Scientist: The target is a Cupin 2 conserved barrel domain-containing protein from Fodinibius.

Target sequence: MSYGHVKSGDRINLQTLREELEVDTTYALVKTDKMEVIRMALHKGKVVDRHTVDSEISVLCLDGEILFHIDSTAETLTKDDWLYLKEGQPFSYSVKEDTILLVTIVFGERESN

Starting minibinder: MEEELFKELKKLLKRYEKGEISDEDYDKMVEAALKNIAEKLDSDSEAQEVAKAVGKEVGLSPSQTFLLILFLVSARPR

Folding the sequences together gives this model.
């Protein structure tokens, strides 16, 4: 069981991410200047208060159930549901069942000067 | 407690910027420091406040601060 980063060209199977022996472990798979890809494990009952990030975010639910609040709407994600959040999109979430997510964050601030 | 964490993280960052530690070792050391603090926090709300304070002290972007929030909240025992 390794928490090291994935090397360029390595294949990751999503079922492997669901079946990890320590299912409650959160760790980064990829971390570069431009992006981060995270396997997140969230216990039922966890809540993140409303937050805004200056990055585009992709959220794939690998297993479980999590409720995202986005503006005046709410989206429940379960296995294989995918959600996109634009830069600056305010959101919060509450975890309804033990959940595993694959989160990709693409940093909006490039070295653009 | 927060001041000691800030000091430790700044030292790790400086070593990393000098090329003295690998990307993988830096991430592991930061992770370990954060897990240690997460175990001592009383609630998810407190974890979020600590993450925000660290982000401000170290100069993290909003996205980096959010990643820190996610890590601390997930690392807290129930």
């Amino acid at each position: 069981m390794s928490y090291g980063h994935v090397k360029s060209g390595d294949r990751i199977n999503l079922q492997t991410l669901r079946e990890e022996l320590e299912v409650d472990t959160t760790y980064a798979l990829v971390k570069t200047d431009k992006m981060e890809v995270i396997r997140m494990a969230l216990h039922k009952g966890k809540v993140v208060d409303r937050h805004t990030v200056d990055s585009e975010i992709s959220v794939l639910c690998l297993d479980g159930e999590i409720l995202f609040h986005i503006d005046s709407t709410a989206e429940t994600l379960t296995k294989d549901d995918w959600l996109y959040l634009k830069e600056g999109q305010p959101f919060s979430y509450s975890v309804k069942e033990d959940t595993i997510l694959l989160v990709t964050i693409v940093f909006g601030e490039r070295e653009s000067n | 407690m927060e001041e000691e964490l800030f000091k430790e993280l700044k030292k790790l960052l400086k070593r990393y910027e000098k090329g003295e530690i690998s990307d993988e070792d830096y991430d592991k050391m930061v992770e370990a420091a954060l897990k240690n603090i997460a175990e001592k926090l009383d609630s998810d709300s407190e974890a979020q406040e600590v993450a925000k304070a660290v982000g401000k002290e170290v100069g993290l972007s909003p996205s980096q601060t959010f990643l820190l929030i996610l890590f601390l909240v997930s690392a807290r025992p129930r």

All structures and outcomes here are model predictions, untested by experiment.

The first design makes the binder mutations L67I and L70M. What happens?

Colleague: In helix 4, Leu67 rests against the target's Glu36, Ile38, Ile105 and Phe107, and Leu70 against its Met40 and Tyr93. Predicted binding improves, making this the template for further mutations. Ile67 keeps the same partners, Met70 trades Tyr93 for Ile38, and binder Phe71 gains target Thr26 and Tyr27. The pair may fit this largely hydrophobic face better.

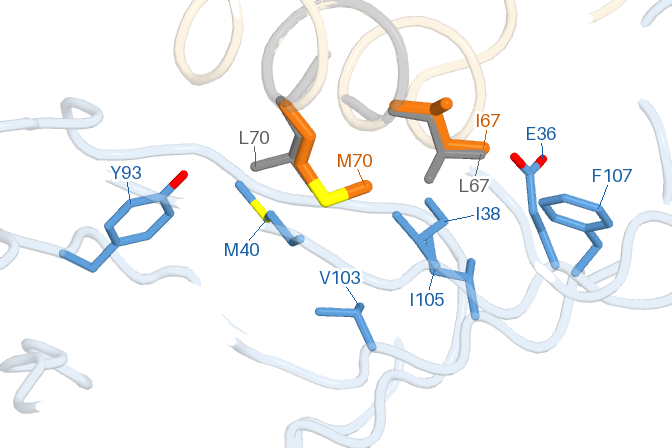
L67I and L70M near target Ile38, Met40 and Ile105, with old side chains gray, new ones orange and target residues blue. Only one of the repeated predictions is pictured each time, with dashes for its possible hydrogen bonds; the description keeps to bonds found in a majority of the models.

Scientist: What about D27Q with M70E?

Colleague: Asp27, in helix 2, hydrogen-bonds to target His5 and forms a salt bridge with target Lys31; Met70 touches target Ile38 and Met40. Computed binding drops sharply, and no reliable complex emerges. Losing a salt bridge and putting a charge among hydrophobic residues could both hurt.

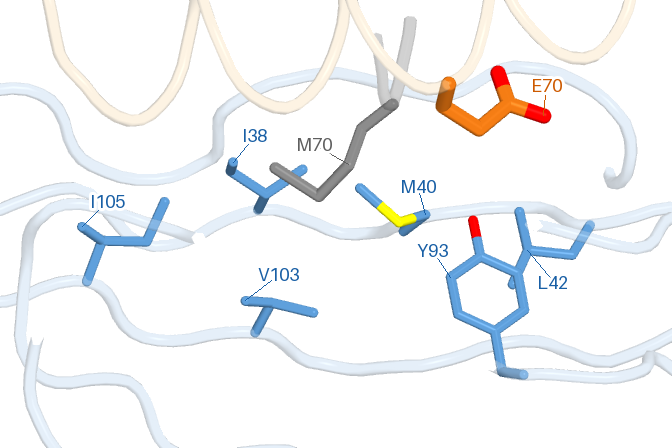
M70E near target Ile38, Met40 and Val103.

Scientist: And F66L with I67Y?

Colleague: Phe66 lies against target His51, Val53, Ile57, Phe91 and Ile105, beside Ile67's patch. The calculation disfavors the pair. Leu66 loses Ile57 and Ile105, and Tyr67 loses Ile105 and Phe107, suggesting poorer hydrophobic packing.

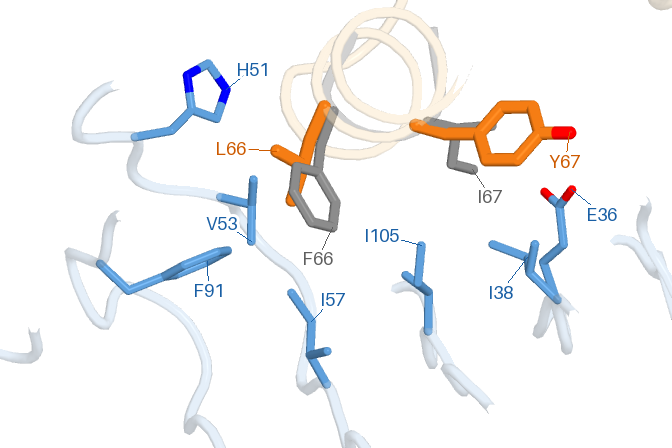
F66L and I67Y near target Ile57, Phe91 and Ile105.

Scientist: How do D27Y and D44E fare?

Colleague: Asp27 pairs with target Lys31, while Asp44, in helix 3, binds target Lys46 and the Val47 backbone. Predicted binding is reduced, with the binder's placement uncertain. Tyrosine cannot form a salt bridge, and glutamate may be too long for Asp44's geometry.

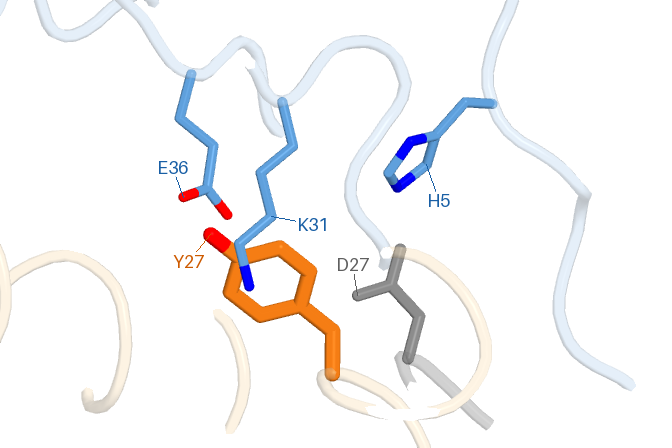
D27Y near target His5 and Lys31, with the variant overlaid on the template's pose.

Scientist: What do D23A and P62G do?

Colleague: Asp23 grazes target His5, and Pro62 meets target Asp54. Predicted binding is essentially unchanged, so the template stays. Ala23 makes no lasting contact and Gly62 only brushes target Val53; the original contacts probably contribute little.

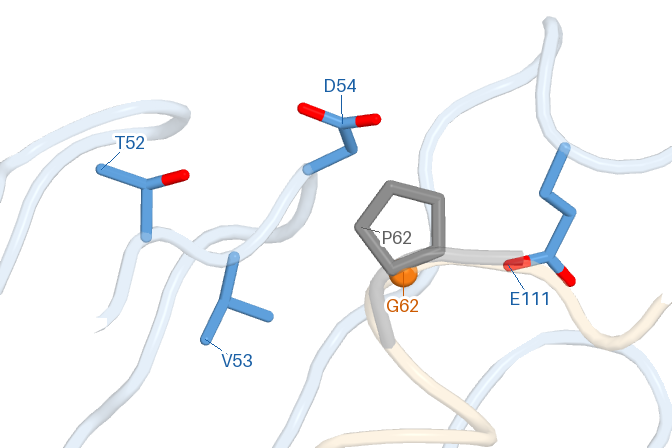
P62G near target Val53 and Asp54.

Scientist: What about I69E and R78Q?

Colleague: Ile69 touches target Val48, and the terminal Arg78 touches target His43. Computed binding goes up, and both are kept. Glu69 hydrogen-bonds to target His51, while Gln78 retains His43 and adds a hydrogen bond to the target's Lys44 backbone. Removing a positive charge near the target's lysines may also help.

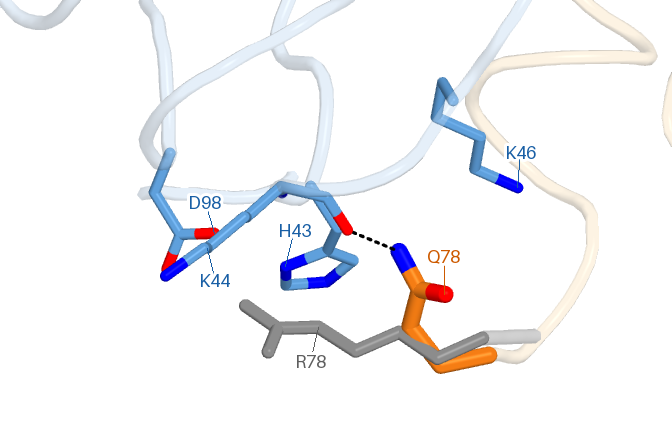
R78Q near target His43, Lys44 and Lys46.

Scientist: And Q64R with R76V?

Colleague: Gln64 has no persistent partner. Arg76 hydrogen-bonds through its backbone to target Lys46, bringing like charges together. The calculation favors this design, the new template. Arg64 reaches target Phe107, Val76 keeps the backbone bond, and binder Gln78 now bonds to Lys46 too. Added packing and relieved repulsion are both plausible causes.

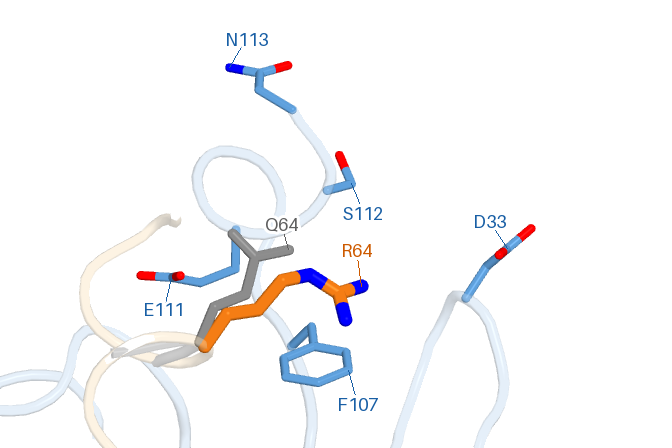
Q64R near target Asp33, Phe107 and Glu111.

Scientist: What follows from K28L and Q48F?

Colleague: Lys28 skims target Ser2; Gln48 touches target Val48 and hydrogen-bonds to the Asp49 backbone. Computed binding goes down. Leu28 has no regular partner, and Phe48 meets target Val48 and His51 but cannot make that hydrogen bond. Binder Asp44 and Val73 also lose contacts, so the ring may unsettle this edge.

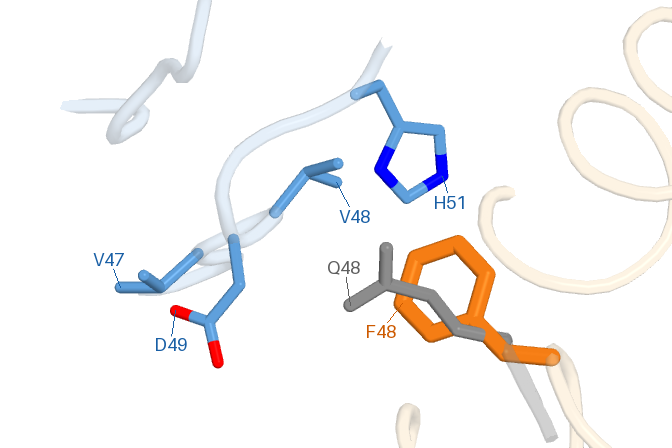
Q48F near target Val48, Asp49 and His51.

Scientist: How about F66I and S74A?

Colleague: Phe66 occupies the patch around target Val53 and Phe91, and Ser74 hydrogen-bonds to target Thr26. This design is strongly disfavored by the calculation. Ile66 leaves the patch for target Asp54, and Ala74 touches target Met40 instead. Losing both ring and hydroxyl apparently lets the binder shift.

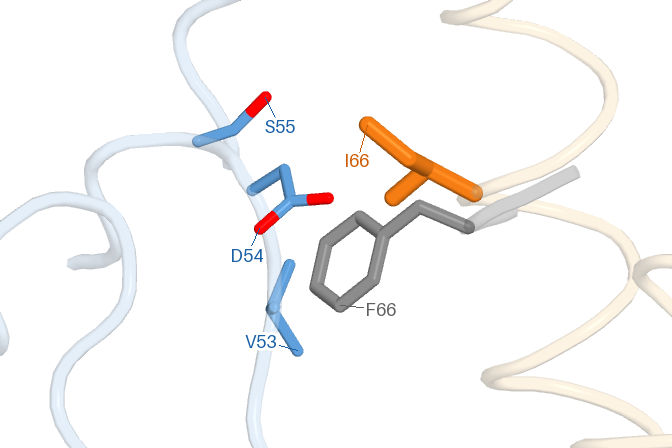
F66I near target Val53, Asp54 and Ser55, with the old binder overlaid on the new pose.

Scientist: And I21L with S45K?

Colleague: Neither Ile21, in a loop, nor Ser45, in helix 3, consistently touches the target. Predicted binding is improved, and both carry forward. The new residues make no lasting contacts either, although binder Glu31 gains target Tyr27 and the Ala28 backbone. Any effect seems indirect, and its cause is unclear.

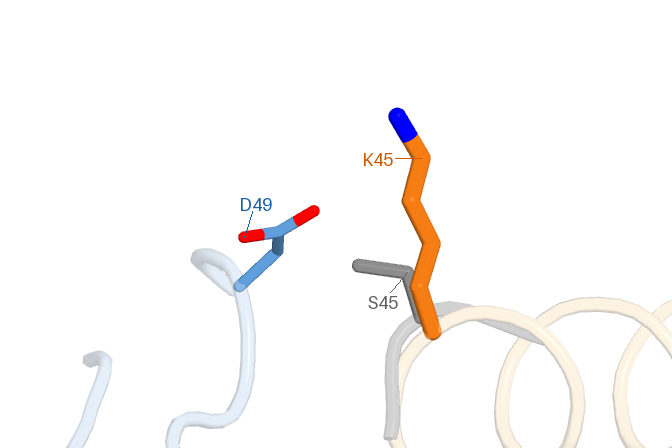
S45K near target Asp49.

Scientist: What happens with E31I and I67H?

Colleague: Glu31 holds those new contacts, and Ile67 still sits against target Ile38, Ile105 and Phe107. Computed binding falls steeply, leaving no dependable arrangement. Isoleucine cannot replace Glu31's hydrogen bond, and a polar histidine probably suits the hydrophobic patch poorly.

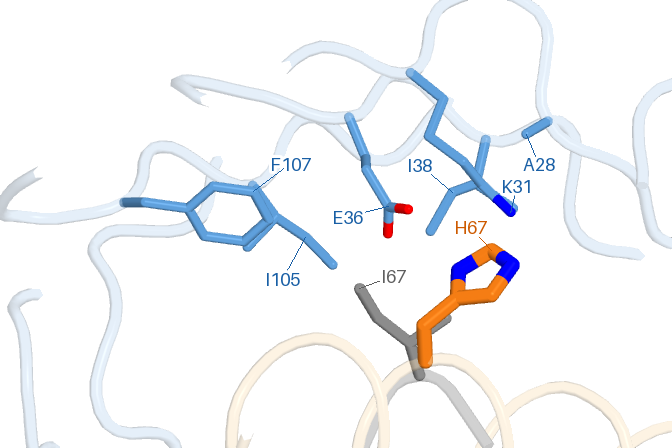
I67H near target Ile38, Ile105 and Phe107.

Scientist: What about K52E, F66Y and A75F together?

Colleague: Lys52 and Ala75 lack stable partners, while Phe66 touches target His51, Val53 and Phe91. Computed binding rises, and this becomes the template. Tyr66 keeps those partners, Phe75 reaches target Thr26, and Glu52 remains unengaged. Binder Ser61 and Ser63 also pick up target Glu111. A broader interface may explain the gain, but no single mutation can be credited.

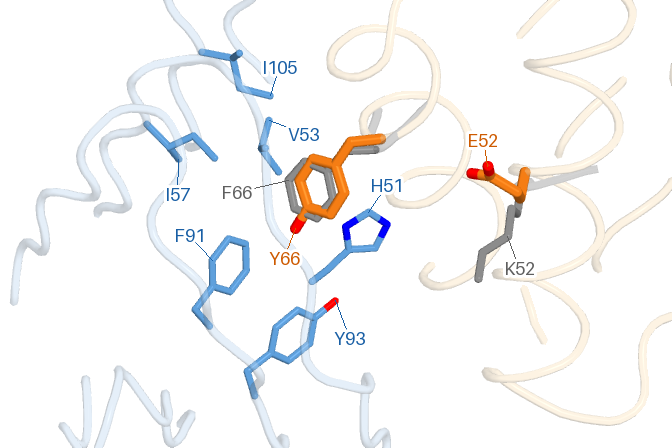
F66Y and K52E near target His51, Val53 and Phe91.

Scientist: And L34M, E69I and S74A?

Colleague: Leu34 has no regular target contact; Glu69 and Ser74 hydrogen-bond to target His51 and Thr26, respectively. The calculation disfavors the combination. Met34 adds no contact, while Ile69 and Ala74 touch the same partners without hydrogen bonds, a likely cost.

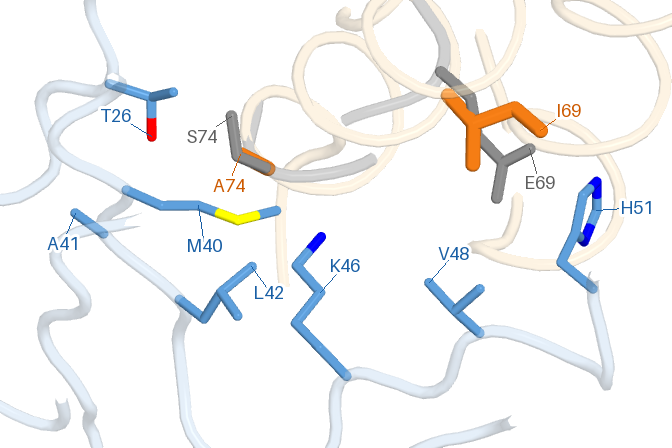
S74A and E69I near target Thr26 and His51.

Scientist: How do E31M and P62S compare?

Colleague: Glu31 engages target Tyr27 and Ala28, and Pro62 now leans on target Glu111. Predicted binding stays about level, and neither is adopted. Met31 loses its partners, while Ser62 touches target Asp54 and bonds through its backbone to Glu111. Losses and gains may cancel.

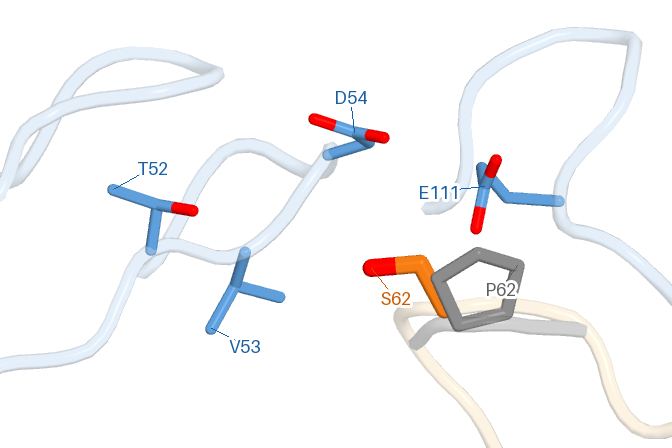
P62S near target Asp54 and Glu111.

Scientist: What about Q48R with R64Q?

Colleague: Gln48 now only brushes target Val48, Asp49 and His51, and Arg64 lies against target Phe107. Predicted binding is reduced. Arg48 hydrogen-bonds to the Asp49 backbone, but Gln64 lets go of Phe107, and several contacts elsewhere disappear. Those losses may outweigh the new bond.

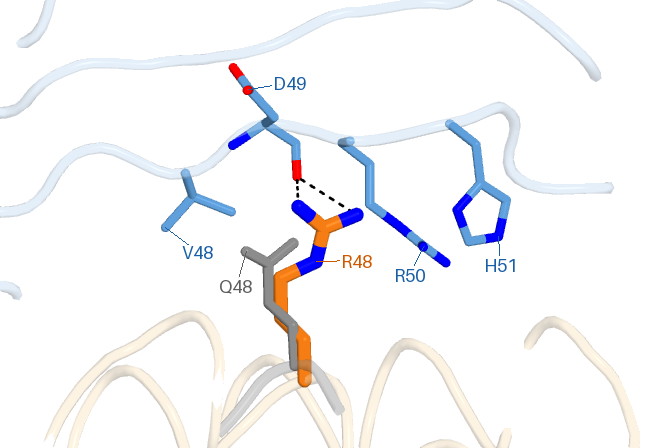
Q48R near target Val48, Asp49 and His51.

Scientist: And V30H with S74A?

Colleague: Val30 has no lasting target partner, and Ser74 bonds to target Thr26. Computed binding declines. His30 gains nothing, and Ala74 keeps only packing. Every design containing S74A is disfavored, which points to the hydroxyl, though that mutation never appears alone.

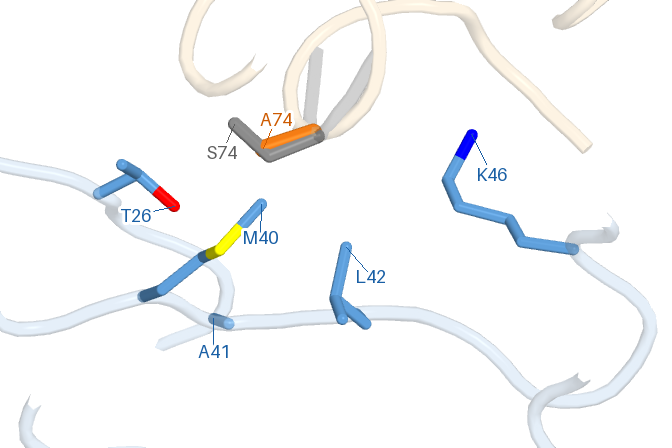
S74A near target Thr26 and Met40.

Scientist: What do E24L and I67M give?

Colleague: Glu24 touches target Gly4, and Ile67 spans target Glu36, Ile38, Ile105 and Phe107. The pair is disfavored by the calculation. Leu24 meets target His5, while binder Asp27 loses its hydrogen bond there. Met67 keeps only Ile38 and Ile105. Displacing Asp27 or thinning the packing could be responsible.

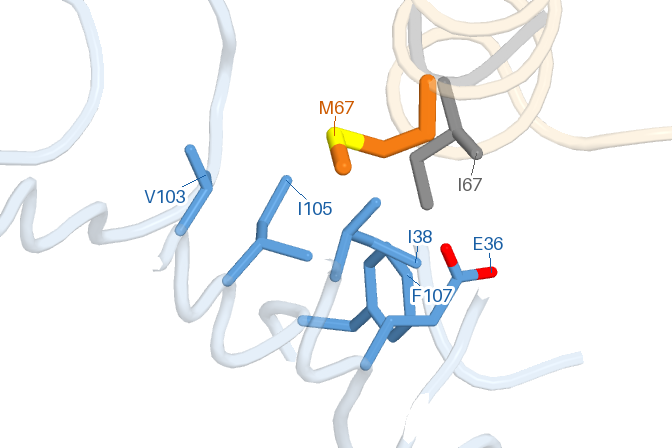
I67M near target Ile38, Ile105 and Phe107.

Scientist: Which design is best overall?

Colleague: The template completed by K52E, F66Y and A75F. It also carries I21L, S45K, Q64R, L67I, I69E, L70M, R76V and R78Q. Its predicted binding is far better than the start's, and its interface is modelled with confidence.

Final sequence: MEEELFKELKKLLKRYEKGELSDEDYDKMVEAALKNIAEKLDSDKEAQEVAEAVGKEVGLSPSRTYILEMFLVSFVPQ

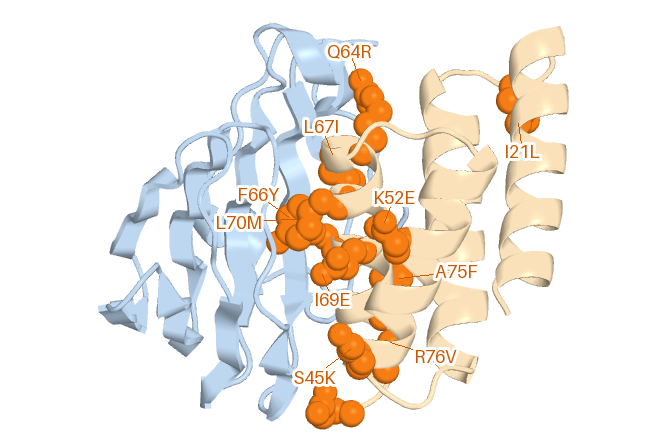
The final complex, with the target pale blue, the binder pale orange and side chains that differ from the start as orange spheres.

Scientist: So what does this target want from a binder?

Colleague: The predictions favor a hydrophobic face on helix 4: an aromatic ring at 66 against target His51, Val53 and Phe91, isoleucine at 67 against target Ile38, Ile105 and Phe107, and Met70 and Phe71 covering the surface from target Met40 to Tyr27.

Around that core, they favor polar partners: binder Asp27 for target His5 and Lys31, Asp44 for Lys46, Ser63 for Ser55 and Glu111, Glu69 for His51, and Ser74 for Thr26. Favored designs also have Arg64 beside target Phe107 and neutral residues at 76 and 78, near target Lys46. Position 62 appears tolerant.

They argue against smaller aliphatic residues at 66, tyrosine, histidine or methionine at 67, a negative charge at 70, and removing Asp27's charge or Ser74's hydroxyl. Because the mutations always come in groups, each preference remains an inference.